# Reading a minibinder interface through its mutations

The target was a surface antigen domain-containing protein from Pseudomonadota, or possibly one domain of it.

Target sequence: MQPRLSVIVALVLSTLLPPASQASNMRFLEFSPSAFFTEKDWALLRSAARDLLDNQKDGASVTWKNDETGYNGKLTVLTTYADFGTTCRRVRIFSDALEVSATRLVNMCKNKEGEWKILN

Starting minibinder, 94 residues: DDDDPDFTVTLRLPGASLRYDSNGRVTVSDRDDDGRRSRATYFLLGRPITPIRPALRRLLRRHRRRERSEGDRRRIDSVFRRFERILDRLARQQ

Computed backbone of the complex, before any changes:
């Protein structure tokens, strides 16, 4: 018997939202080679993403590499546009976990708190 | 613009690769011990990866044989299992 539906909904909601700081909800990339990443790999990726999204012009790229694992990536901002009253950027994310690599196109928009969030 | 896939995922090994994209296309490129190249294309959209499992198992068997230690063989087994899991999740999302 499941008498506390609100508790279940809250747990599901918390698992959908990243426990992340202001950086982004990049954990949704776990369907790619980033599923192999250590916490250091994720920190490097998040730092590269923050630099790209906050500081770089369209067409620019930021790379990262973990010399301990050999894992690496490259993020490229393709376009910047306005949508829903905010700034959005289309980004190509290349992730390389040696034998397994992936490229994904994502749209990210800045929320009211100034955080970049991936849209589906 | 619309021709570019939203994602690609690639398994790359010495002399072989398998690429899956968001259009449901799987391309397997393979070079045997004689250097002869082959390429096969499959289309999987919203379907299990069952049709490409024979190709994946063939690649695993070949590259597993090239490993010199049981630890290295276990590592490549793990890479294939993780890759299959990634593909299966992506294919089901279509």
């Amino acid at each position: 018997m499941q008498p506390r539906l609100s508790v279940i909904v809250a747990l599901v909601l918390s698992t959908l939202l990243p426990p992340a700081s202001q950086a982004s909800n990049m954990r949704f990339l776990e369907f790619s080679p980033s599923a192999f990443f250590t916490e250091k790999d994720w920190a490097l990726l998040r730092s590269a993403a923050r630099d790209l999204l906050d500081n770089q012009k369209d067409g620019a790229s930021v790379t990262w590499k973990n010399d301990e694992t050999g894992y690496n990536g490259k993020l490229t901002v393709l376009t910047t546009y306005a949508d829903f009253g905010t700034t959005c950027r289309r980004v190509r994310i290349f992730s390389d976990a040696l034998e397994v690599s992936a490229t994904r196109l994502v749209n990210m928009c800045k929320n009211k708190e100034g955080e970049w969030k991936i849209l589906n | 613009d619309d021709d570019d896939p939203d994602f690609t995922v690639t398994l790359r090994l010495p002399g072989a690769s398998l690429r899956y994209d968001s259009n449901g296309r799987v391309t397997v490129s393979d070079r045997d011990d004689d250097g002869r190249r082959s390429r096969a294309t499959y289309f999987l959209l919203g379907r299990p990866i069952t049709p490409i499992r024979p190709a994946l198992r063939r690649l695993l068997r070949r590259h597993r044989r090239r490993e010199r230690s049981e630890g290295d063989r276990r590592r490549i087994d793990s890479v294939f299992r993780r890759f299959e899991r990634i593909l299966d999740r992506l294919a089901r999302q279509q």

All structures and binding outcomes here were computed, and none was checked by experiment.

The binder's first strand ran alongside a target strand, with binder residues Asp6, Thr8, Thr10 and Arg12 forming backbone hydrogen bonds to target Leu105, Thr103, Ser101 and Glu99, respectively. Binder Leu11, Leu13 and Val79 rested against that glutamate, and binder Arg75 formed a salt bridge with it. Further along the binder's second helix, Arg82 through Gln93 faced the target's Phe36, Val100, Ser32 and Phe31. This design was the first lead.

## Design 1: V9I/L11I/R89A

V9I/L11I/R89A was likely a large setback. In the binder's first strand, Val9 had grazed target Val100, Ser101 and Ala102, while Leu11 lay against target Glu99. In the second helix, Arg89 had leaned on target Phe31. The variant had no reliable pose, so new contacts could not be read. Bulkier or differently branched strand residues might have fitted poorly, and alanine lacks arginine's reach, but the effects were inseparable.

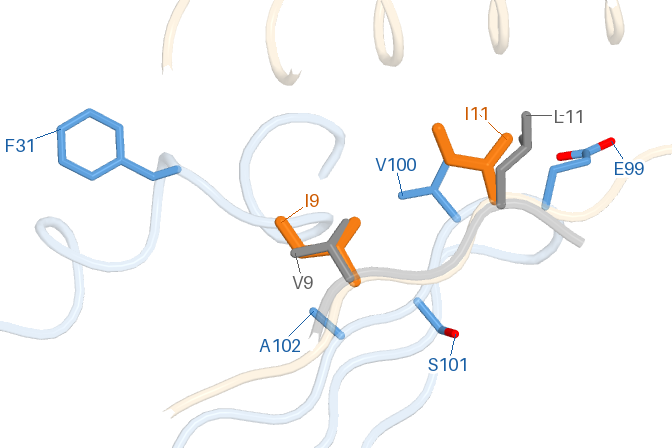
V9I and L11I overlaid on the earlier pose near target Phe31 and Glu99 to Ala102, with old side chains gray, new ones orange and target residues blue. Only one of the repeated predictions is pictured each time, with dashes for its possible hydrogen bonds; the text goes by what most predictions agree on, which may be fewer bonds.

## Design 2: T10D/L11R/I86L

T10D/L11R/I86L was predicted to weaken binding severely. Binder Thr10 had paired with the backbone of target Ser101, Leu11 had touched target Glu99, and helical Ile86 had covered target Phe31 and Ser32. No dependable pose emerged. Aspartate is a poor strand former, and arginine put charge in place of a hydrophobic side chain, so either could have contributed.

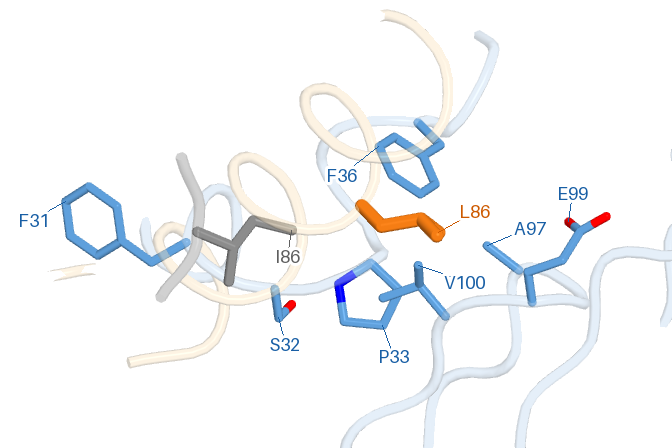
I86L overlaid on the earlier pose near target Phe31, Ser32 and Phe36.

## Design 3: L90W

For L90W, the predicted call was reduced binding. Leu90, late in the binder's second helix, had sat against target Phe31. Tryptophan only brushed that ring and target Arg104. Aromatic rings can pack well together, but the broad indole apparently could not settle where leucine had.

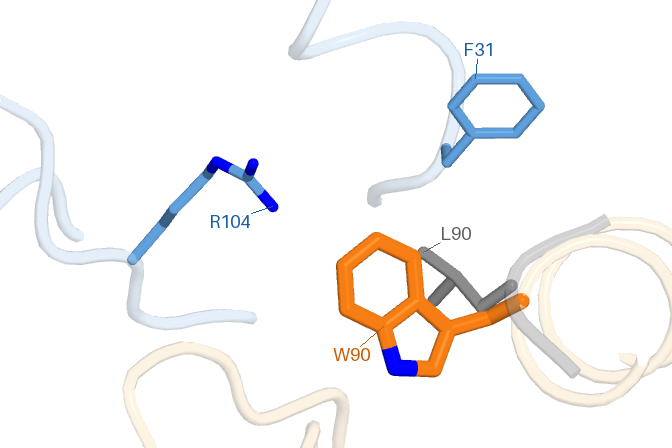
L90W beside target Phe31 and Arg104, with the old binder overlaid on the new pose.

## Design 4: S78L

S78L was predicted to bind more tightly than the current lead, and it took over that role. Neither serine nor leucine at this position in the second helix made lasting contact with the target, so the contacts did not explain the gain. Leucine favors helices more than serine does and may have steadied the segment carrying binder Arg75, Val79 and Arg82.

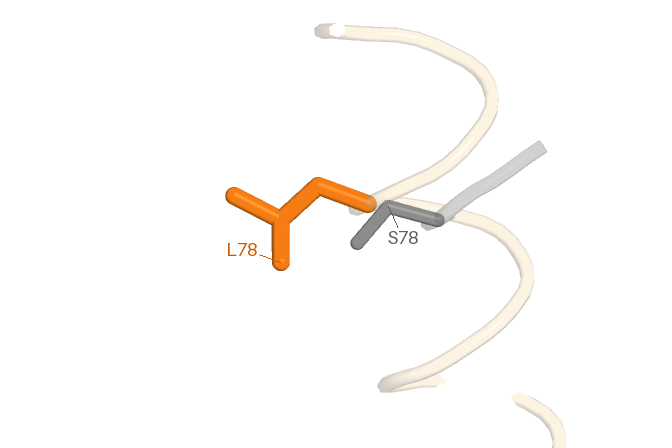
S78L, with no target residue close enough to be drawn.

## Design 5: I86V

Relative to the current lead, now carrying S78L, I86V weakened the modelled association. Binder Ile86 had been resting on target Ser32. Valine met target Glu30 and Phe31 instead, the pose moved, and binder Val79 lost contact with target Glu99. Being one carbon shorter, valine may have let the helix settle differently, at a cost further along it.

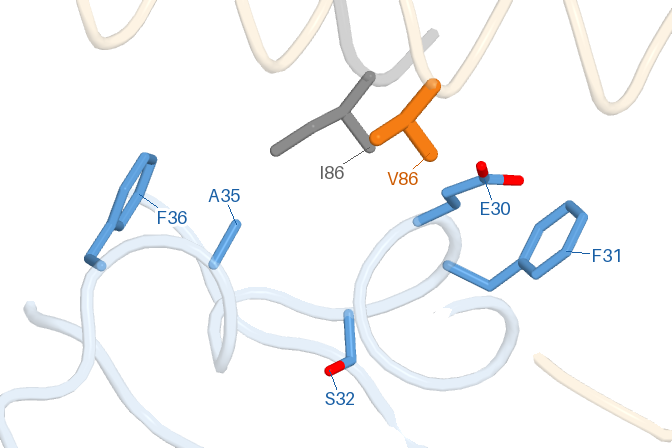
I86V near target Glu30, Phe31, Ser32, Ala35 and Phe36.

## Design 6: L90I

Following L90I, the binder was expected to hold the target more weakly. In the current lead, binder Leu90 had no persistent target contact, and isoleucine gained none, leaving the loss unexplained by contacts. Isoleucine branches closer to the backbone, which suits helices less well. Together with the tryptophan result, this suggested that shape mattered here beyond hydrophobicity.

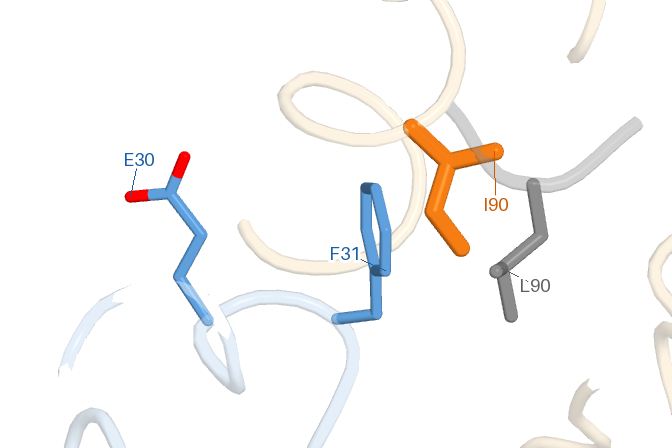
L90I near target Glu30 and Phe31.

## Design 7: V9I/L11I/I86V

V9I/L11I/I86V was likely a major step backward. Binder Val9, Leu11 and Ile86 had contacted target Ala102, Glu99 and Ser32, respectively, and the variant could not be placed with confidence. I86V alone had cost less, which suggested that one or both strand isoleucines added to the damage.

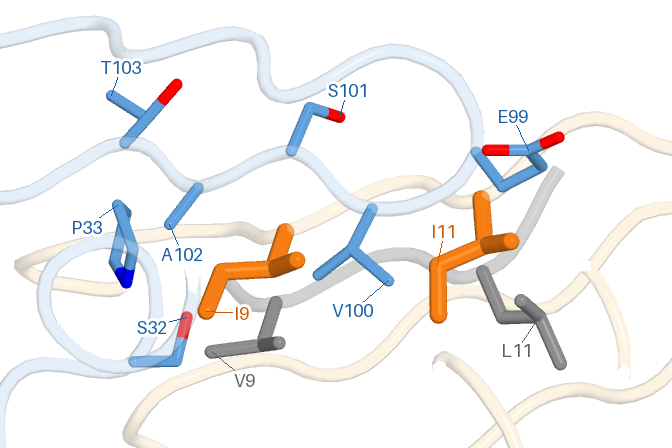
V9I and L11I overlaid on the earlier pose near target Ser32, Pro33 and Glu99 to Thr103.

## Design 8: V9I/L11I/R92E

V9I/L11I/R92E sharply weakened predicted binding. The strand mutations again altered the residues facing target Ala102 and Glu99. The third reversed the charge of binder Arg92, near the end of the second helix, which had made a backbone hydrogen bond to target Arg4. Again the pose was uncertain. The recurring isoleucine pair was the natural suspect, although neither member was tested alone.

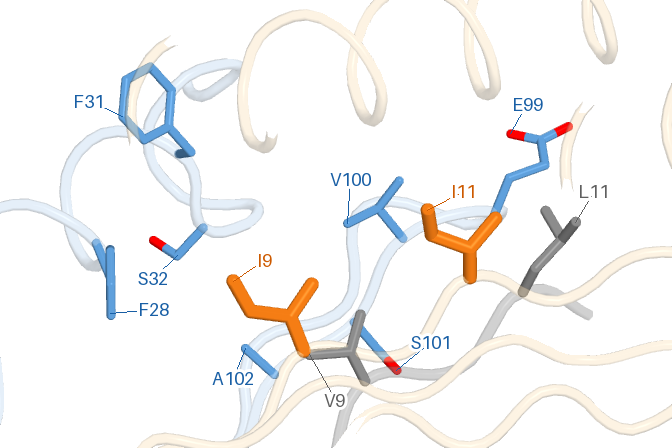
V9I and L11I near target Phe28, Phe31, Ser32 and Glu99 to Ala102.

## Design 9: T8S/L11I/V79P

For T8S/L11I/V79P, the prediction was much weaker binding, with no trustworthy pose. Binder Thr8 had paired with the backbone of target Thr103, while Leu11 and Val79 both touched target Glu99. Serine favors strands less than threonine, and proline lacks the amide hydrogen needed within a helix. L11I had appeared in another poor design, but these companions offered explanations of their own.

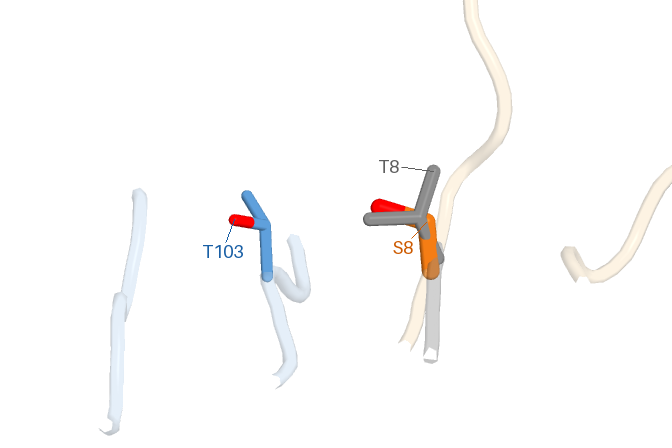
T8S overlaid on the earlier pose beside target Thr103.

## Design 10: R82V

R82V was expected to bind far more loosely than the current lead. Arg82, in the binder's second helix, had lain against target Phe36, and with valine no convincing pose remained. Arginine's long chain and flat, charged tip both suit an aromatic ring. Valine probably could not reach as far, and it is also a weaker helix former.

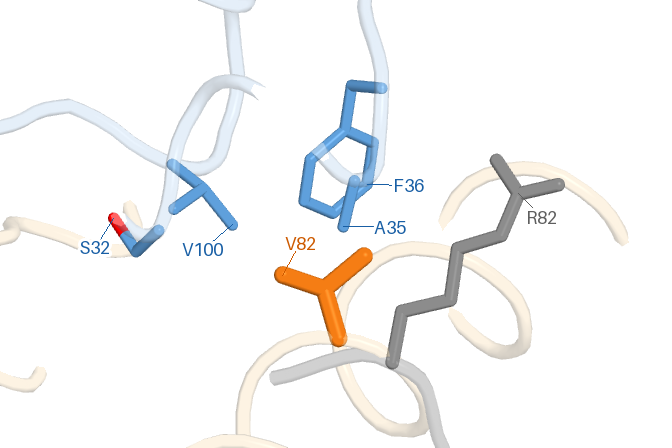
R82V overlaid on the earlier pose near target Ser32, Ala35, Phe36 and Val100.

## Design 11: D6E/T8V/R47Q

Relative to the current lead, D6E/T8V/R47Q strengthened the computed association, and all three mutations were carried forward alongside S78L. In the binder's opening loop, Glu6 kept the backbone bond to target Leu105 and formed a salt bridge with target Arg90, which Asp6 had made at the start but not in the S78L design. Binder Asp4 also gained a salt bridge with target Arg92.

Binder Val8 retained the backbone bond to target Thr103, while loop position 47 had no stable target contact before or after. Glutamate's extra reach and valine's preference for strands were plausible benefits, but no single mutation could be credited.

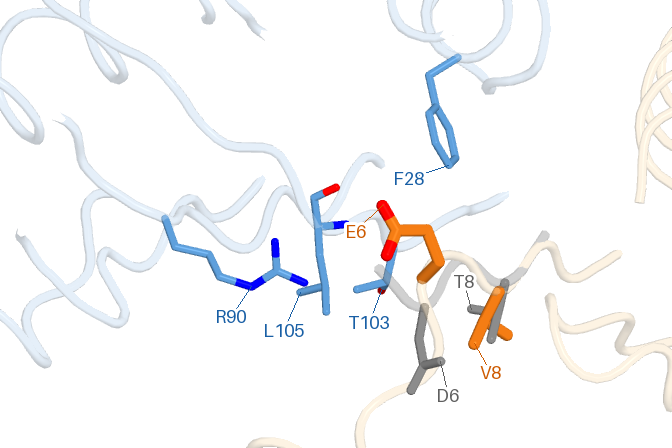
D6E and T8V near target Phe28, Arg90, Thr103 and Leu105.

## Design 12: L11S

Following L11S, the binder was predicted to bind much more weakly. Its Leu11 had pressed against target Glu99, and serine left it without a well-defined pose. This design isolated position 11. Glutamate has nonpolar carbons beneath its charged tip, which leucine may have covered better than a small polar residue could. Isoleucine and arginine had also fared badly here, though only in combinations.

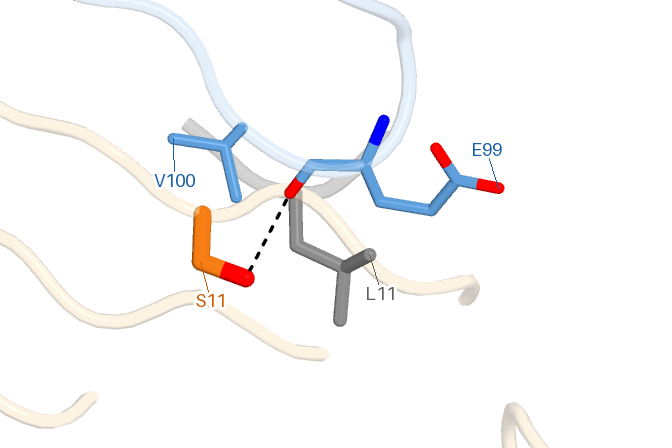
L11S beside target Glu99 and Val100.

## Design 13: L13A

L13A was likely a setback. Leu13, in the binder's first strand, had also touched target Glu99, whereas alanine held no regular contact. The pose shifted, bringing binder Phe7 against target Met26, Leu29 and Glu30. Meanwhile, binder Leu11, Arg82 and Phe83 lost their contacts with target Glu99, Phe36 and Val100, respectively. The leucine seemed to help position the whole binder, and the new contacts did not compensate.

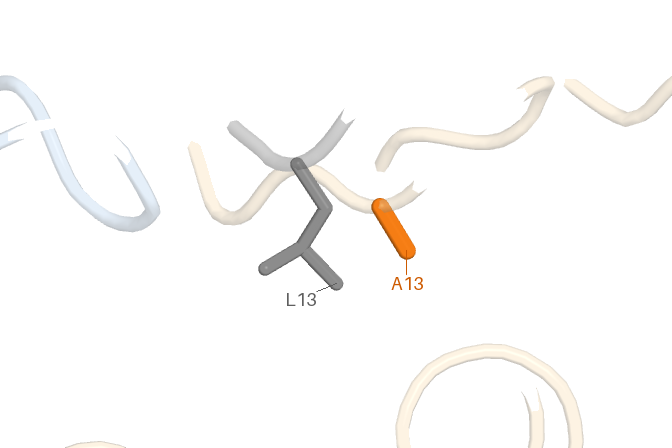
L13A with the old binder overlaid on the new pose and no target residue near enough to draw.

## Design 14: D3E/F7L/R89V

D3E/F7L/R89V was computed to weaken binding greatly. Binder loop position 3 stayed free of lasting target contact. In the strand, Phe7 had only skimmed target Thr103 and Arg104, whereas leucine nestled against target Phe28, Phe31 and Arg104. However, valine removed the salt bridge that binder Arg89 made with target Glu30 in the current lead. Binder Asp4 also lost target Arg92, and Phe83 lost target Val100. Closer packing at one position had not secured a better predicted interface.

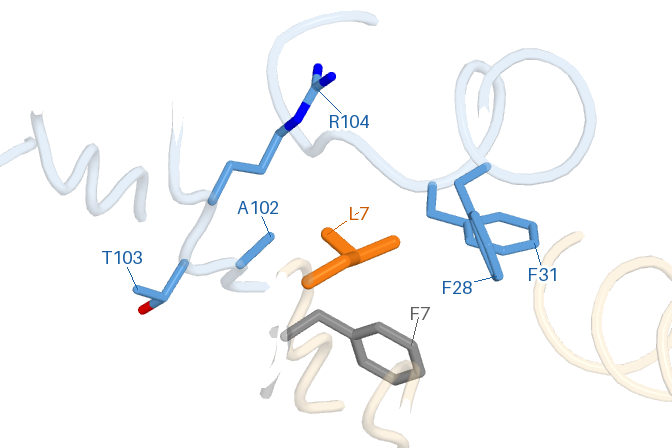
F7L near target Phe28, Phe31, Ala102, Thr103 and Arg104.

## Design 15: R89V

For R89V alone, the predicted call was a steep drop in binding. The helix's salt bridge to target Glu30 gave way to a glancing contact with target Phe31. The pose moved, and a new salt bridge between binder Arg12 and target Asp96 did not offset the loss. Position 89 apparently needed length and positive charge. This mutation could account for the previous result, leaving the value of D3E and F7L unresolved.

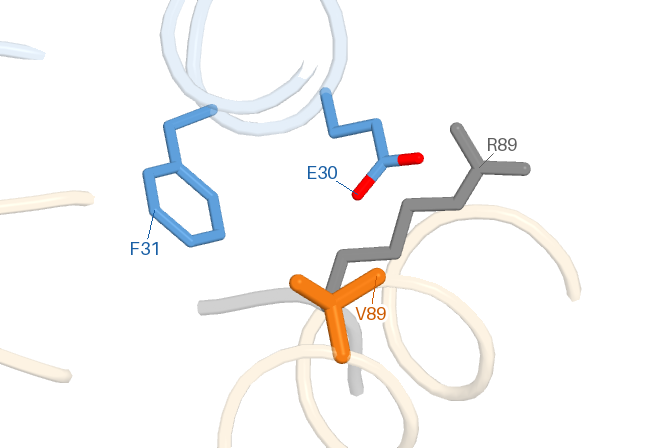
R89V beside target Glu30 and Phe31.

## Design 16: R12N

R12N was probably indistinguishable from the current lead in predicted binding and was not kept. Asparagine preserved the binder strand's backbone bond to target Glu99 and added a hydrogen bond to target Ser101. The position seemed to contribute mainly through its backbone, and the added bond may merely have replaced one to water.

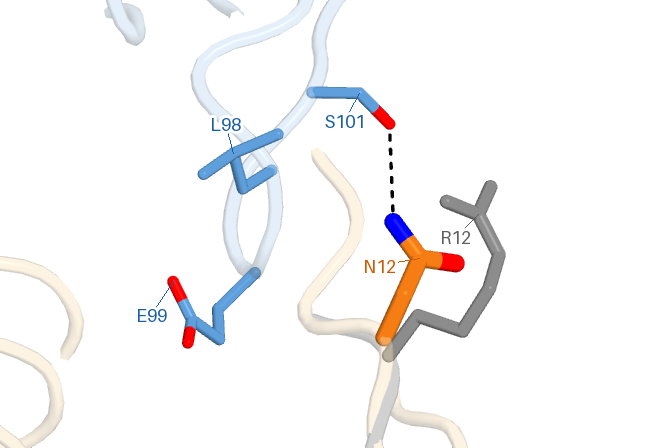
R12N near target Leu98, Glu99 and Ser101.

## What the target wanted from a binder

The best design was Design 11, carrying D6E/T8V/R47Q/S78L. It was predicted to bind better than the start, with a confidently modelled interface.

Final sequence: DDDDPEFVVTLRLPGASLRYDSNGRVTVSDRDDDGRRSRATYFLLGQPITPIRPALRRLLRRHRRRERSEGDRRRIDLVFRRFERILDRLARQQ

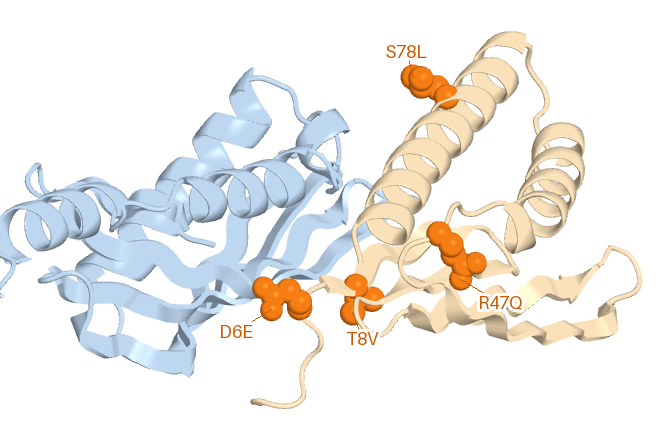
The final complex, with the target pale blue, the binder pale orange and side chains that differ from the start as orange spheres.

The predictions favored a binder strand paired with target residues 99 to 105 through the backbones of positions 6, 8, 10 and 12, with some side-chain freedom at 6, 8 and 12. Acidic binder residues at 4 and 6 complemented target Arg92 and Arg90. Target Glu99 was best surrounded by hydrophobic Leu11, Leu13 and Val79, with Arg75 meeting its charge.

Along the binder's helix, the predictions favored long arginines at 82 and 89 for target Phe36 and Glu30, isoleucine over valine at 86, and leucine at 78 and 90. Binder Phe83 covered target Val100, while Leu90 and Gln93 met target Phe31. The changes to avoid were shrinking Leu11 or Leu13, putting valine at 82, 86 or 89, and placing tryptophan or isoleucine at 90. Combinations containing L11I were also consistently disfavored.